# Design review: a nanobody against a Naasia methyltransferase

The most distinctive feature of this site is a lone aspartate. Around it lie arginines, a lysine and a broad spread of nonpolar residues, so a binder has to satisfy one acidic group while covering a greasy surface edged with positive charge. The target is a class I SAM-dependent methyltransferase from Naasia, an enzyme family that transfers methyl groups from S-adenosylmethionine.

Target sequence: MRSDPASVLDDIDRRWAGERLSRVVDAVVAELPAGRELRLLDCGGDLGHLLAAGRAARGSLDAVYVSASPSAIVRAMKRSGAAGLLADPAREWPVRDGAADVVLCAFAEHRPAEFHRVLTPGGVVVFVAAEADVAALDDDVYPWFEHDQTRTVPAAEGVVSVVRYRRRRRPLSW

Starting nanobody sequence: EVQLVESGGGLVQAGGSLRLSCVASGITLSNSFMAWYRQPPGNERDWVATIQEGLTFYADSVKGRFTVSRDNAKNTLYLQMNSLEPEDTATYYCWDLQNLIWGQGTLVTVSS

The two are predicted to dock like this:
Amino acid sequence: MRSDPASVLDDIDRRWAGERLSRVVDAVVAELPAGRELRLLDCGGDLGHLLAAGRAARGSLDAVYVSASPSAIVRAMKRSGAAGLLADPAREWPVRDGAADVVLCAFAEHRPAEFHRVLTPGGVVVFVAAEADVAALDDDVYPWFEHDQTRTVPAAEGVVSVVRYRRRRRPLSW
Amino acid sequence: EVQLVESGGGLVQAGGSLRLSCVASGITLSNSFMAWYRQPPGNERDWVATIQEGLTFYADSVKGRFTVSRDNAKNTLYLQMNSLEPEDTATYYCWDLQNLIWGQGTLVTVSS
Repeated sequence: MRSDPASVLDDIDRRWAGERLSRVVDAVVAELPAGRELRLLDCGGDLGHLLAAGRAARGSLDAVYVSASPSAIVRAMKRSGAAGLLADPAREWPVRDGAADVVLCAFAEHRPAEFHRVLTPGGVVVFVAAEADVAALDDDVYPWFEHDQTRTVPAAEGVVSVVRYRRRRRPLSW
Repeated sequence: EVQLVESGGGLVQAGGSLRLSCVASGITLSNSFMAWYRQPPGNERDWVATIQEGLTFYADSVKGRFTVSRDNAKNTLYLQMNSLEPEDTATYYCWDLQNLIWGQGTLVTVSS
């Protein structure tokens, strides 16, 4: 798998830096389940900004940053202290069924079947998406997840929603 | 059942070397994605190194001094630590990235 160009990564870091998405970061941290130990997978898109905030708020976090880009992984690991996992987007994540308590998906590819597979039965996925896209997100995840909570906040790039879903015990069938 | 047991920690003088081992049971390391972490006294666990399908990644603080490797015949992950500094003092853990399971840790103390 090939690294992203530095300019692409710099753009992502600028998006998350400072106060541009600070309310979104706070909202995501607030949506993390209560408890002393969380096993968390970040499916990319934020270069570890959310994991760094989660670790700061909780004191520790057992987290993995998942990406197809080695350079994105290095940045995320340096920022957050989380492990990196290089994953081919065309294949299943090399993660055991039911290994994680939380999946974070912030402006990244939606893989609801894969998110369902890797989460514990009581696990949650937390999405960050533009408010206008939330209805499509609900439709996309509906077979695998049940809506739990939505927080809508202003950000530099517009109105953003942080949406938490609970893992269904069994995916809905047709 | 997956179990990870670290060993090889101890007291060493600055500039010295240690090799840590992580013996796995319940998984086959040749197919595994593994990482080393360390927890300095009074601090959070920090990532040290990852080995994944022949690729290795290192934290900047250890690059060039530490080497992660594995011996598939012994189902053992290694961390070779050279040019040790007092800042390397920590409990070292191996972590199975596929099962998200930690070992119990091995203490490394680097004295000046």

Both chains are numbered sequentially, so nanobody positions do not follow an antibody scheme. The structures are computed models, and every binding outcome below was estimated from predicted interfaces, not measured at the bench.

The aspartate is the target's Asp62. In the starting model, the binder's Arg45 formed a salt bridge with it, Trp102 hydrogen-bonded to it, and Trp95 packed against it. Elsewhere, CDR1 and CDR2 covered the target's Leu85, Leu86 and Pro70, while CDR3 ran along Arg96, Arg39 and Ala99. Each variant below changed the working design, meaning the best one so far.

## Methionine in place of Phe33

Methionine in place of Phe33 likely made the binder neither tighter nor looser than the working design, which stayed as it was. Phe33, in CDR1, packed on the target's Leu85 and Pro94, and Met33 packed on the same two. Methionine is also sizeable and nonpolar, which probably explains the tie. Nearby, the binder's Glu44 lost its packing on the target's Arg55, while Trp47 and Leu97 picked up small contacts.

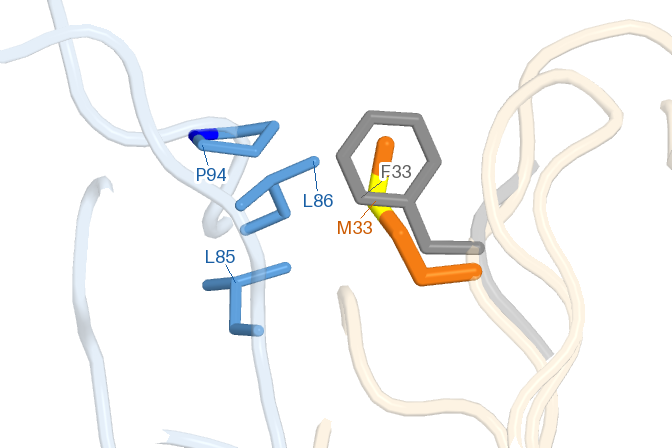
Methionine in place of Phe33, near the target's Leu85, Leu86 and Pro94; the old side chain is gray, the new one orange and the target's residues blue. Here and below, any dashes link polar atoms that lie close in one sampled model; a bond that most other predictions lack is treated as absent in the text.

## Leucine in place of Phe33, with arginine in place of Thr50

As far as binding the target goes, this pair was predicted to be detrimental, and it was dropped. Phe33 had packed on the target's Leu85 and Pro94, while Thr50, in CDR2, only grazed Gly84. Neither new side chain could be placed reliably in the model. A long, charged arginine may suit this largely nonpolar patch poorly, but the pair does not show which swap did the harm.

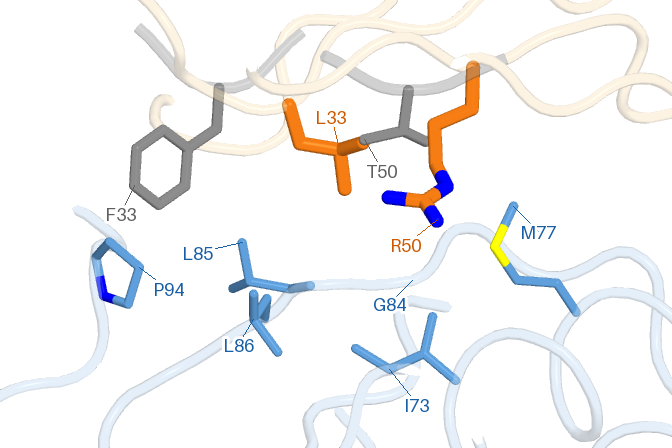
Leucine in place of Phe33 and arginine in place of Thr50, near the target's Ile73, Met77, Gly84, Leu85, Leu86 and Pro94.

## Arginine in place of Thr50, with phenylalanine in place of Trp95

The complex formed by the target and this double variant was likely looser than with the working design, which was kept. Trp95, in CDR3, had packed on the target's Asp62, Ala63, Val64 and Ala83. The positions of Phe95 and Arg50 were both uncertain. Phenylalanine is smaller than tryptophan and may cover less, but arginine at 50 was again present, so the cause stays open.

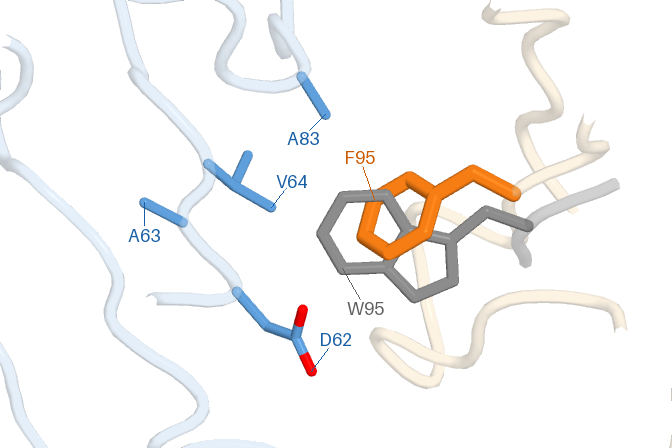
Phenylalanine in place of Trp95, near the target's Asp62, Ala63, Val64 and Ala83.

## Histidine in place of Gln98

The predicted verdict on this variant was stabilizing for binding, and histidine was carried forward. Gln98, in CDR3, had met the target only through a backbone-to-backbone hydrogen bond with Arg96. His98 kept that bond, added a side-chain hydrogen bond to the backbone of Pro94, and packed on Pro94, Val95 and Arg96. A ring that can both pack and hydrogen-bond plausibly suits this loop. The binder's Tyr37 and Phe57 each lost a contact, while Glu44 and Trp47 gained some.

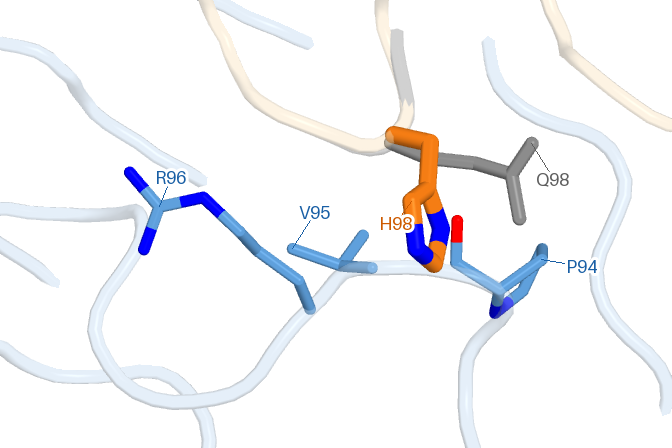
Histidine in place of Gln98, beside the target's Pro94, Val95 and Arg96.

## Valine in place of Ala35

With valine in place of Ala35, the binder appeared to underperform the working design, so alanine stayed. Ala35, in CDR1, had merely brushed the target's Ala83, whereas Val35 packed on it. The binder's Leu97 lost its own packing on Ala83 at the same time. The bulkier side chain may have gained its contact at a neighbor's expense.

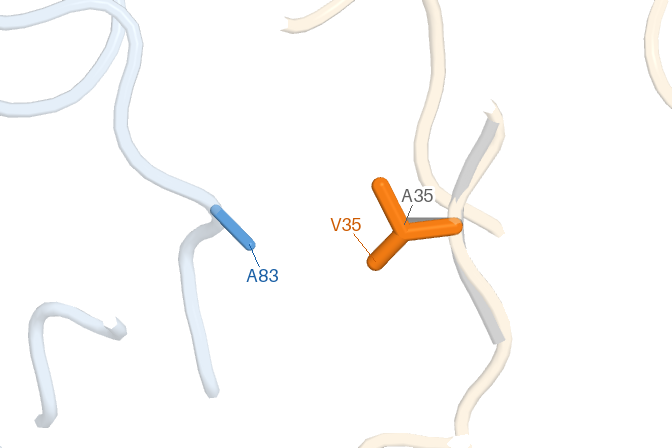
Valine in place of Ala35, near the target's Ala83.

## Proline in place of Gln52

What was modeled here was proline in place of Gln52, and it appeared to impair binding to the target severely. The swap was rejected. Gln52, in CDR2, had used its side chain to hydrogen-bond to the backbone of the target's Gly84 and Leu86, and it also packed on Leu85 and Leu86. Pro52 had no dependable position in the model. Proline's side chain cannot form hydrogen bonds, a likely part of the loss.

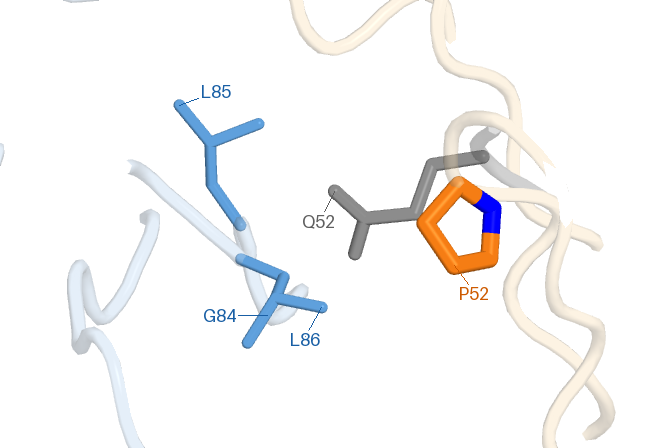
Proline in place of Gln52, near the target's Gly84, Leu85 and Leu86.

## Isoleucine in place of Leu97

Isoleucine in place of Leu97 likely made for a looser binder than the working design, and leucine was retained. Leu97, in CDR3, had packed on the target's Ala83; Ile97 packed on Val64, Ala83 and Leu85. The binder's His98 also gained a hydrogen bond to the backbone of Val95, while Trp47 lost its backbone bond with Gly81. On balance, these contacts do not explain the poorer prediction.

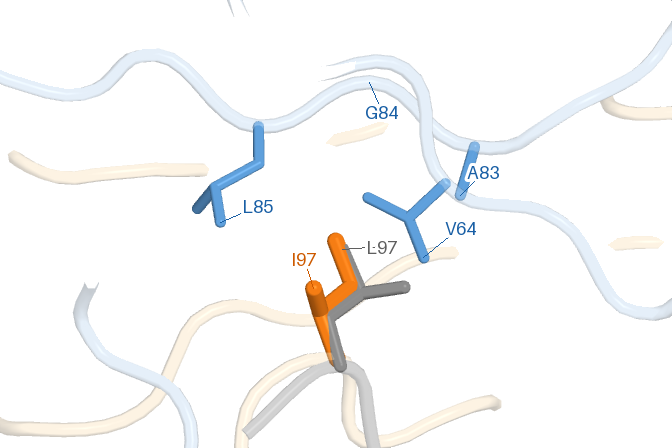
Isoleucine in place of Leu97, near the target's Val64, Ala83, Gly84 and Leu85.

## Methionine in place of His98

As far as binding the target goes, methionine in place of His98 was predicted to be detrimental, and histidine stayed. Met98 kept the backbone bond with the target's Arg96 and packed on Pro94. It lost the side-chain hydrogen bond to the backbone of Pro94, along with the packing on Val95 and Arg96. Methionine's side chain is a poor substitute for histidine's in hydrogen bonding, which probably mattered here.

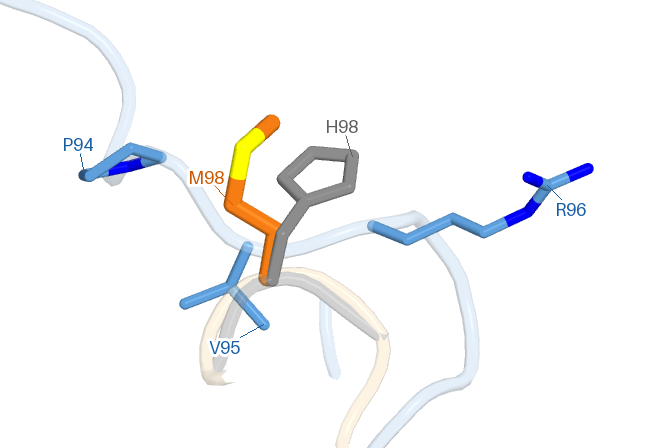
Methionine in place of His98, beside the target's Pro94, Val95 and Arg96.

## Asparagine in place of Leu97, with valine in place of His98

The complex formed by the target and this double variant was likely far looser than with the working design, and neither swap was kept. Leu97 had packed on the target's Ala83, and His98 had held the Pro94 to Arg96 stretch. Neither replacement was placed with confidence. Polar asparagine is a doubtful match for the nonpolar surface under position 97, though the two effects cannot be separated.

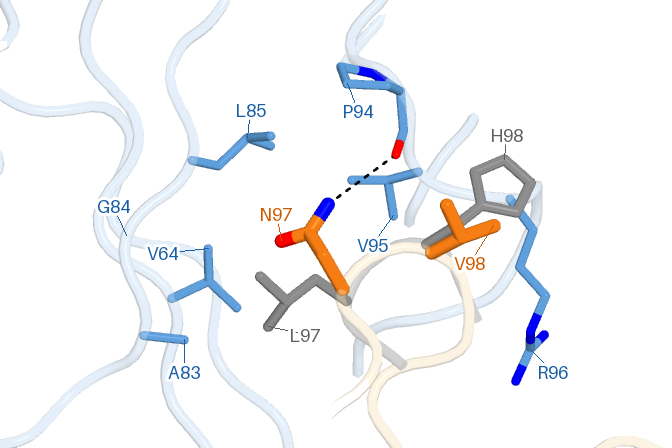
Asparagine in place of Leu97 and valine in place of His98, near the target's Val64, Ala83, Gly84, Leu85, Pro94, Val95 and Arg96.

## Arginine in place of Asn99

The predicted verdict on this variant was destabilizing for binding, and asparagine was kept. Asn99, in CDR3, had hydrogen-bonded to the target's Arg96 and packed on it. Arg99 still packed there, but the hydrogen bond was gone and two positive charges now sat close together. Their repulsion is the likely reason.

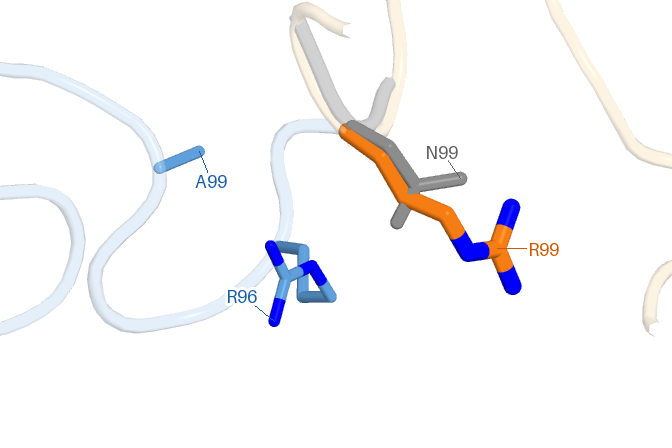
Arginine in place of Asn99, near the target's Arg96 and Ala99.

## Leucine in place of Phe57

With leucine in place of Phe57, the binder appeared to underperform the working design, which went forward unchanged. Phe57, in CDR2, had packed on the target's Ile73, Val74 and Met77. Leu57 held on to Val74 and Met77 but lost Ile73, perhaps because it is smaller. The binder's Glu44, Asp60 and Leu97 also lost contacts, while Leu55 gained packing on Leu86.

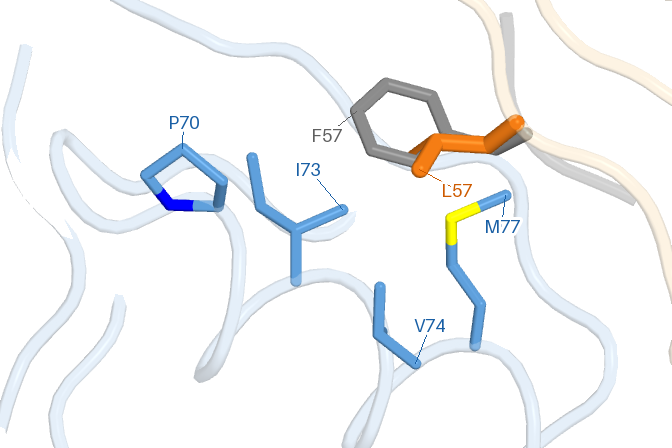
Leucine in place of Phe57, near the target's Pro70, Ile73, Val74 and Met77.

## Asparagine in place of Leu100

What was modeled in this case was asparagine in place of Leu100, and it appeared to impair binding to the target severely. Leucine stayed. Leu100, in CDR3, had packed on the target's Arg39, Ala99 and Ala100, whereas Asn100 could not be positioned reliably. A small polar side chain probably cannot replace that nonpolar packing.

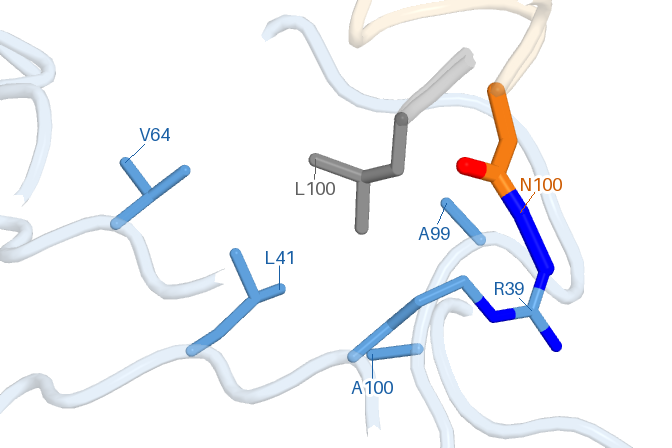
Asparagine in place of Leu100, near the target's Arg39, Leu41, Val64, Ala99 and Ala100.

## Serine in place of Thr50, with tyrosine in place of Leu100

This pair likely made the binder tighter than the working design, and both swaps were carried forward. Tyr100 packed on the target's Arg39, Leu41, Asp62 and Ala99, and its side chain hydrogen-bonded to the backbone of Leu40 and Asp62. Ser50, like Thr50 before it, made only glancing contact. Tyrosine's ring and hydroxyl offer a plausible reason for the gain, but the swaps were not tested apart. Phe33 also shifted, packing on Ala83 and Gly84 and no longer on Pro94.

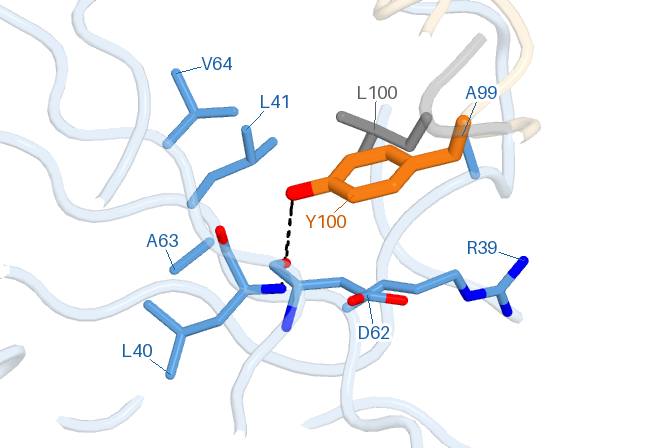
Tyrosine in place of Leu100, near the target's Arg39, Leu40, Leu41, Asp62, Ala63, Val64 and Ala99.

## Valine in place of Phe33

As far as binding the target goes, valine in place of Phe33 was predicted to be detrimental, and phenylalanine was retained. Phe33 had packed on the target's Ala83, Gly84 and Leu85. Val33 only skimmed Gly84, Leu85 and Pro94, as might be expected of a smaller side chain. The binder's Arg45 also lost its salt bridge with Asp62, and Trp47 lost its backbone bond with Gly81, despite small gains in CDR3.

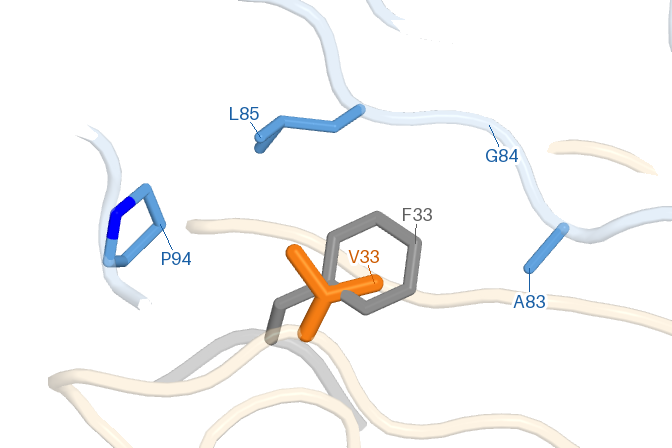
Valine in place of Phe33, near the target's Ala83, Gly84, Leu85 and Pro94.

## Tryptophan in place of Tyr100

The complex formed by the target and the binder bearing tryptophan in place of Tyr100 was likely tighter than with the working design, so tryptophan was carried forward. Trp100 kept the packing on the target's Arg39, Leu41, Asp62 and Ala99 and added Val64. It gave up tyrosine's side-chain hydrogen bonds, and the binder's Arg45 and Trp102 lost their polar contacts with Asp62. The larger aromatic surface may have outweighed those losses.

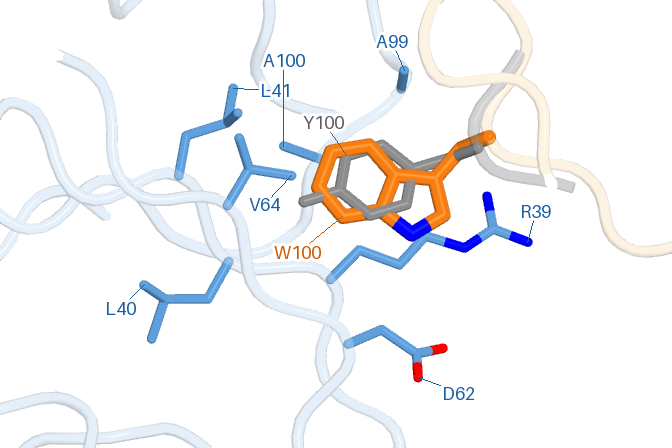
Tryptophan in place of Tyr100, near the target's Arg39, Leu40, Leu41, Asp62, Val64, Ala99 and Ala100.

## Proline in place of Leu97

The predicted verdict on this variant was strongly destabilizing for binding, and leucine stayed. Leu97 had by now been packing on the target's Leu85 and Val95, while Pro97 made only faint contact with Val64 and Val95. The binder's Trp47, Leu55 and Phe57 each lost packing as well. Proline's restricted backbone may have disturbed the loop.

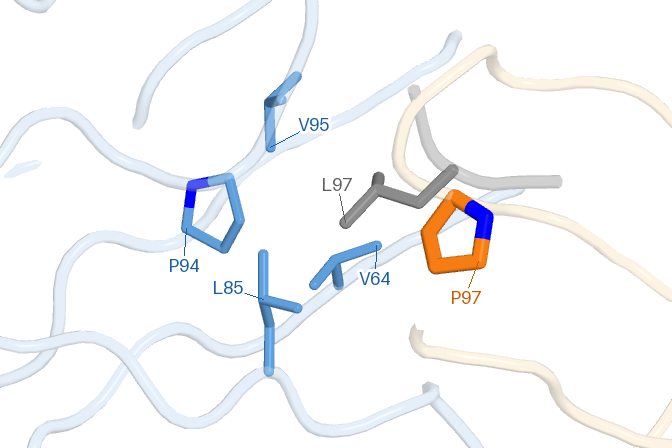
Proline in place of Leu97, near the target's Val64, Leu85, Pro94 and Val95.

## Glutamine in place of Trp100

With glutamine in place of Trp100, the binder appeared to fall far short of the working design, and tryptophan was kept. Trp100 had packed on the target's Arg39, Leu41, Asp62, Val64 and Ala99; Gln100 had no trustworthy placement. Losing a large aromatic surface for a polar chain is the likely reason.

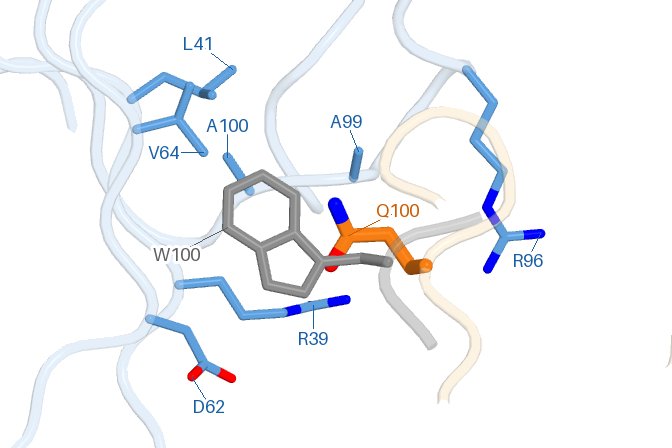
Glutamine in place of Trp100, near the target's Arg39, Leu41, Asp62, Val64, Arg96, Ala99 and Ala100.

## The design that came through

The overall best was the variant with Ser50, His98 and Trp100, predicted to bind far better than the starting nanobody.

Final nanobody sequence: EVQLVESGGGLVQAGGSLRLSCVASGITLSNSFMAWYRQPPGNERDWVASIQEGLTFYADSVKGRFTVSRDNAKNTLYLQMNSLEPEDTATYYCWDLHNWIWGQGTLVTVSS

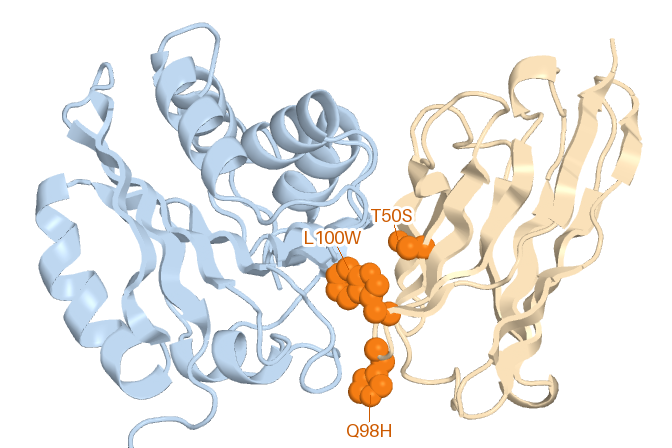
The whole final complex, with the target pale blue, the binder pale orange and the side chains that differ from the start shown as orange spheres.

## What this target wants from a binder

The predictions favor a large aromatic side chain at position 100, against the target's Arg39, Leu41, Asp62, Val64 and Ala99. Tryptophan did better than tyrosine, and asparagine and glutamine both did very poorly. Tyrosine's advantage over leucine is less certain, since it arrived together with Ser50.

At position 98 they favor histidine, which outdid both glutamine and methionine beside Pro94 and Arg96. Position 97 wants leucine: isoleucine was worse and proline far worse. Position 33 needs a sizeable nonpolar side chain; phenylalanine and methionine tied in the starting design, while valine later fell short. Phenylalanine also suited position 57 better than leucine, over Ile73, Val74 and Met77.

Gln52 is best left alone, with proline especially to be avoided, and position 35 is best kept small. Added positive charge deserves caution: arginine at 99 faced the target's Arg96 and was predicted to weaken binding, and arginine at 50 appeared in two losing pairs, though never alone. The binder's Asp46 and Asp60, which formed salt bridges with the target's Arg55 and Lys78 in the final model, look worth keeping, but no variant tested them.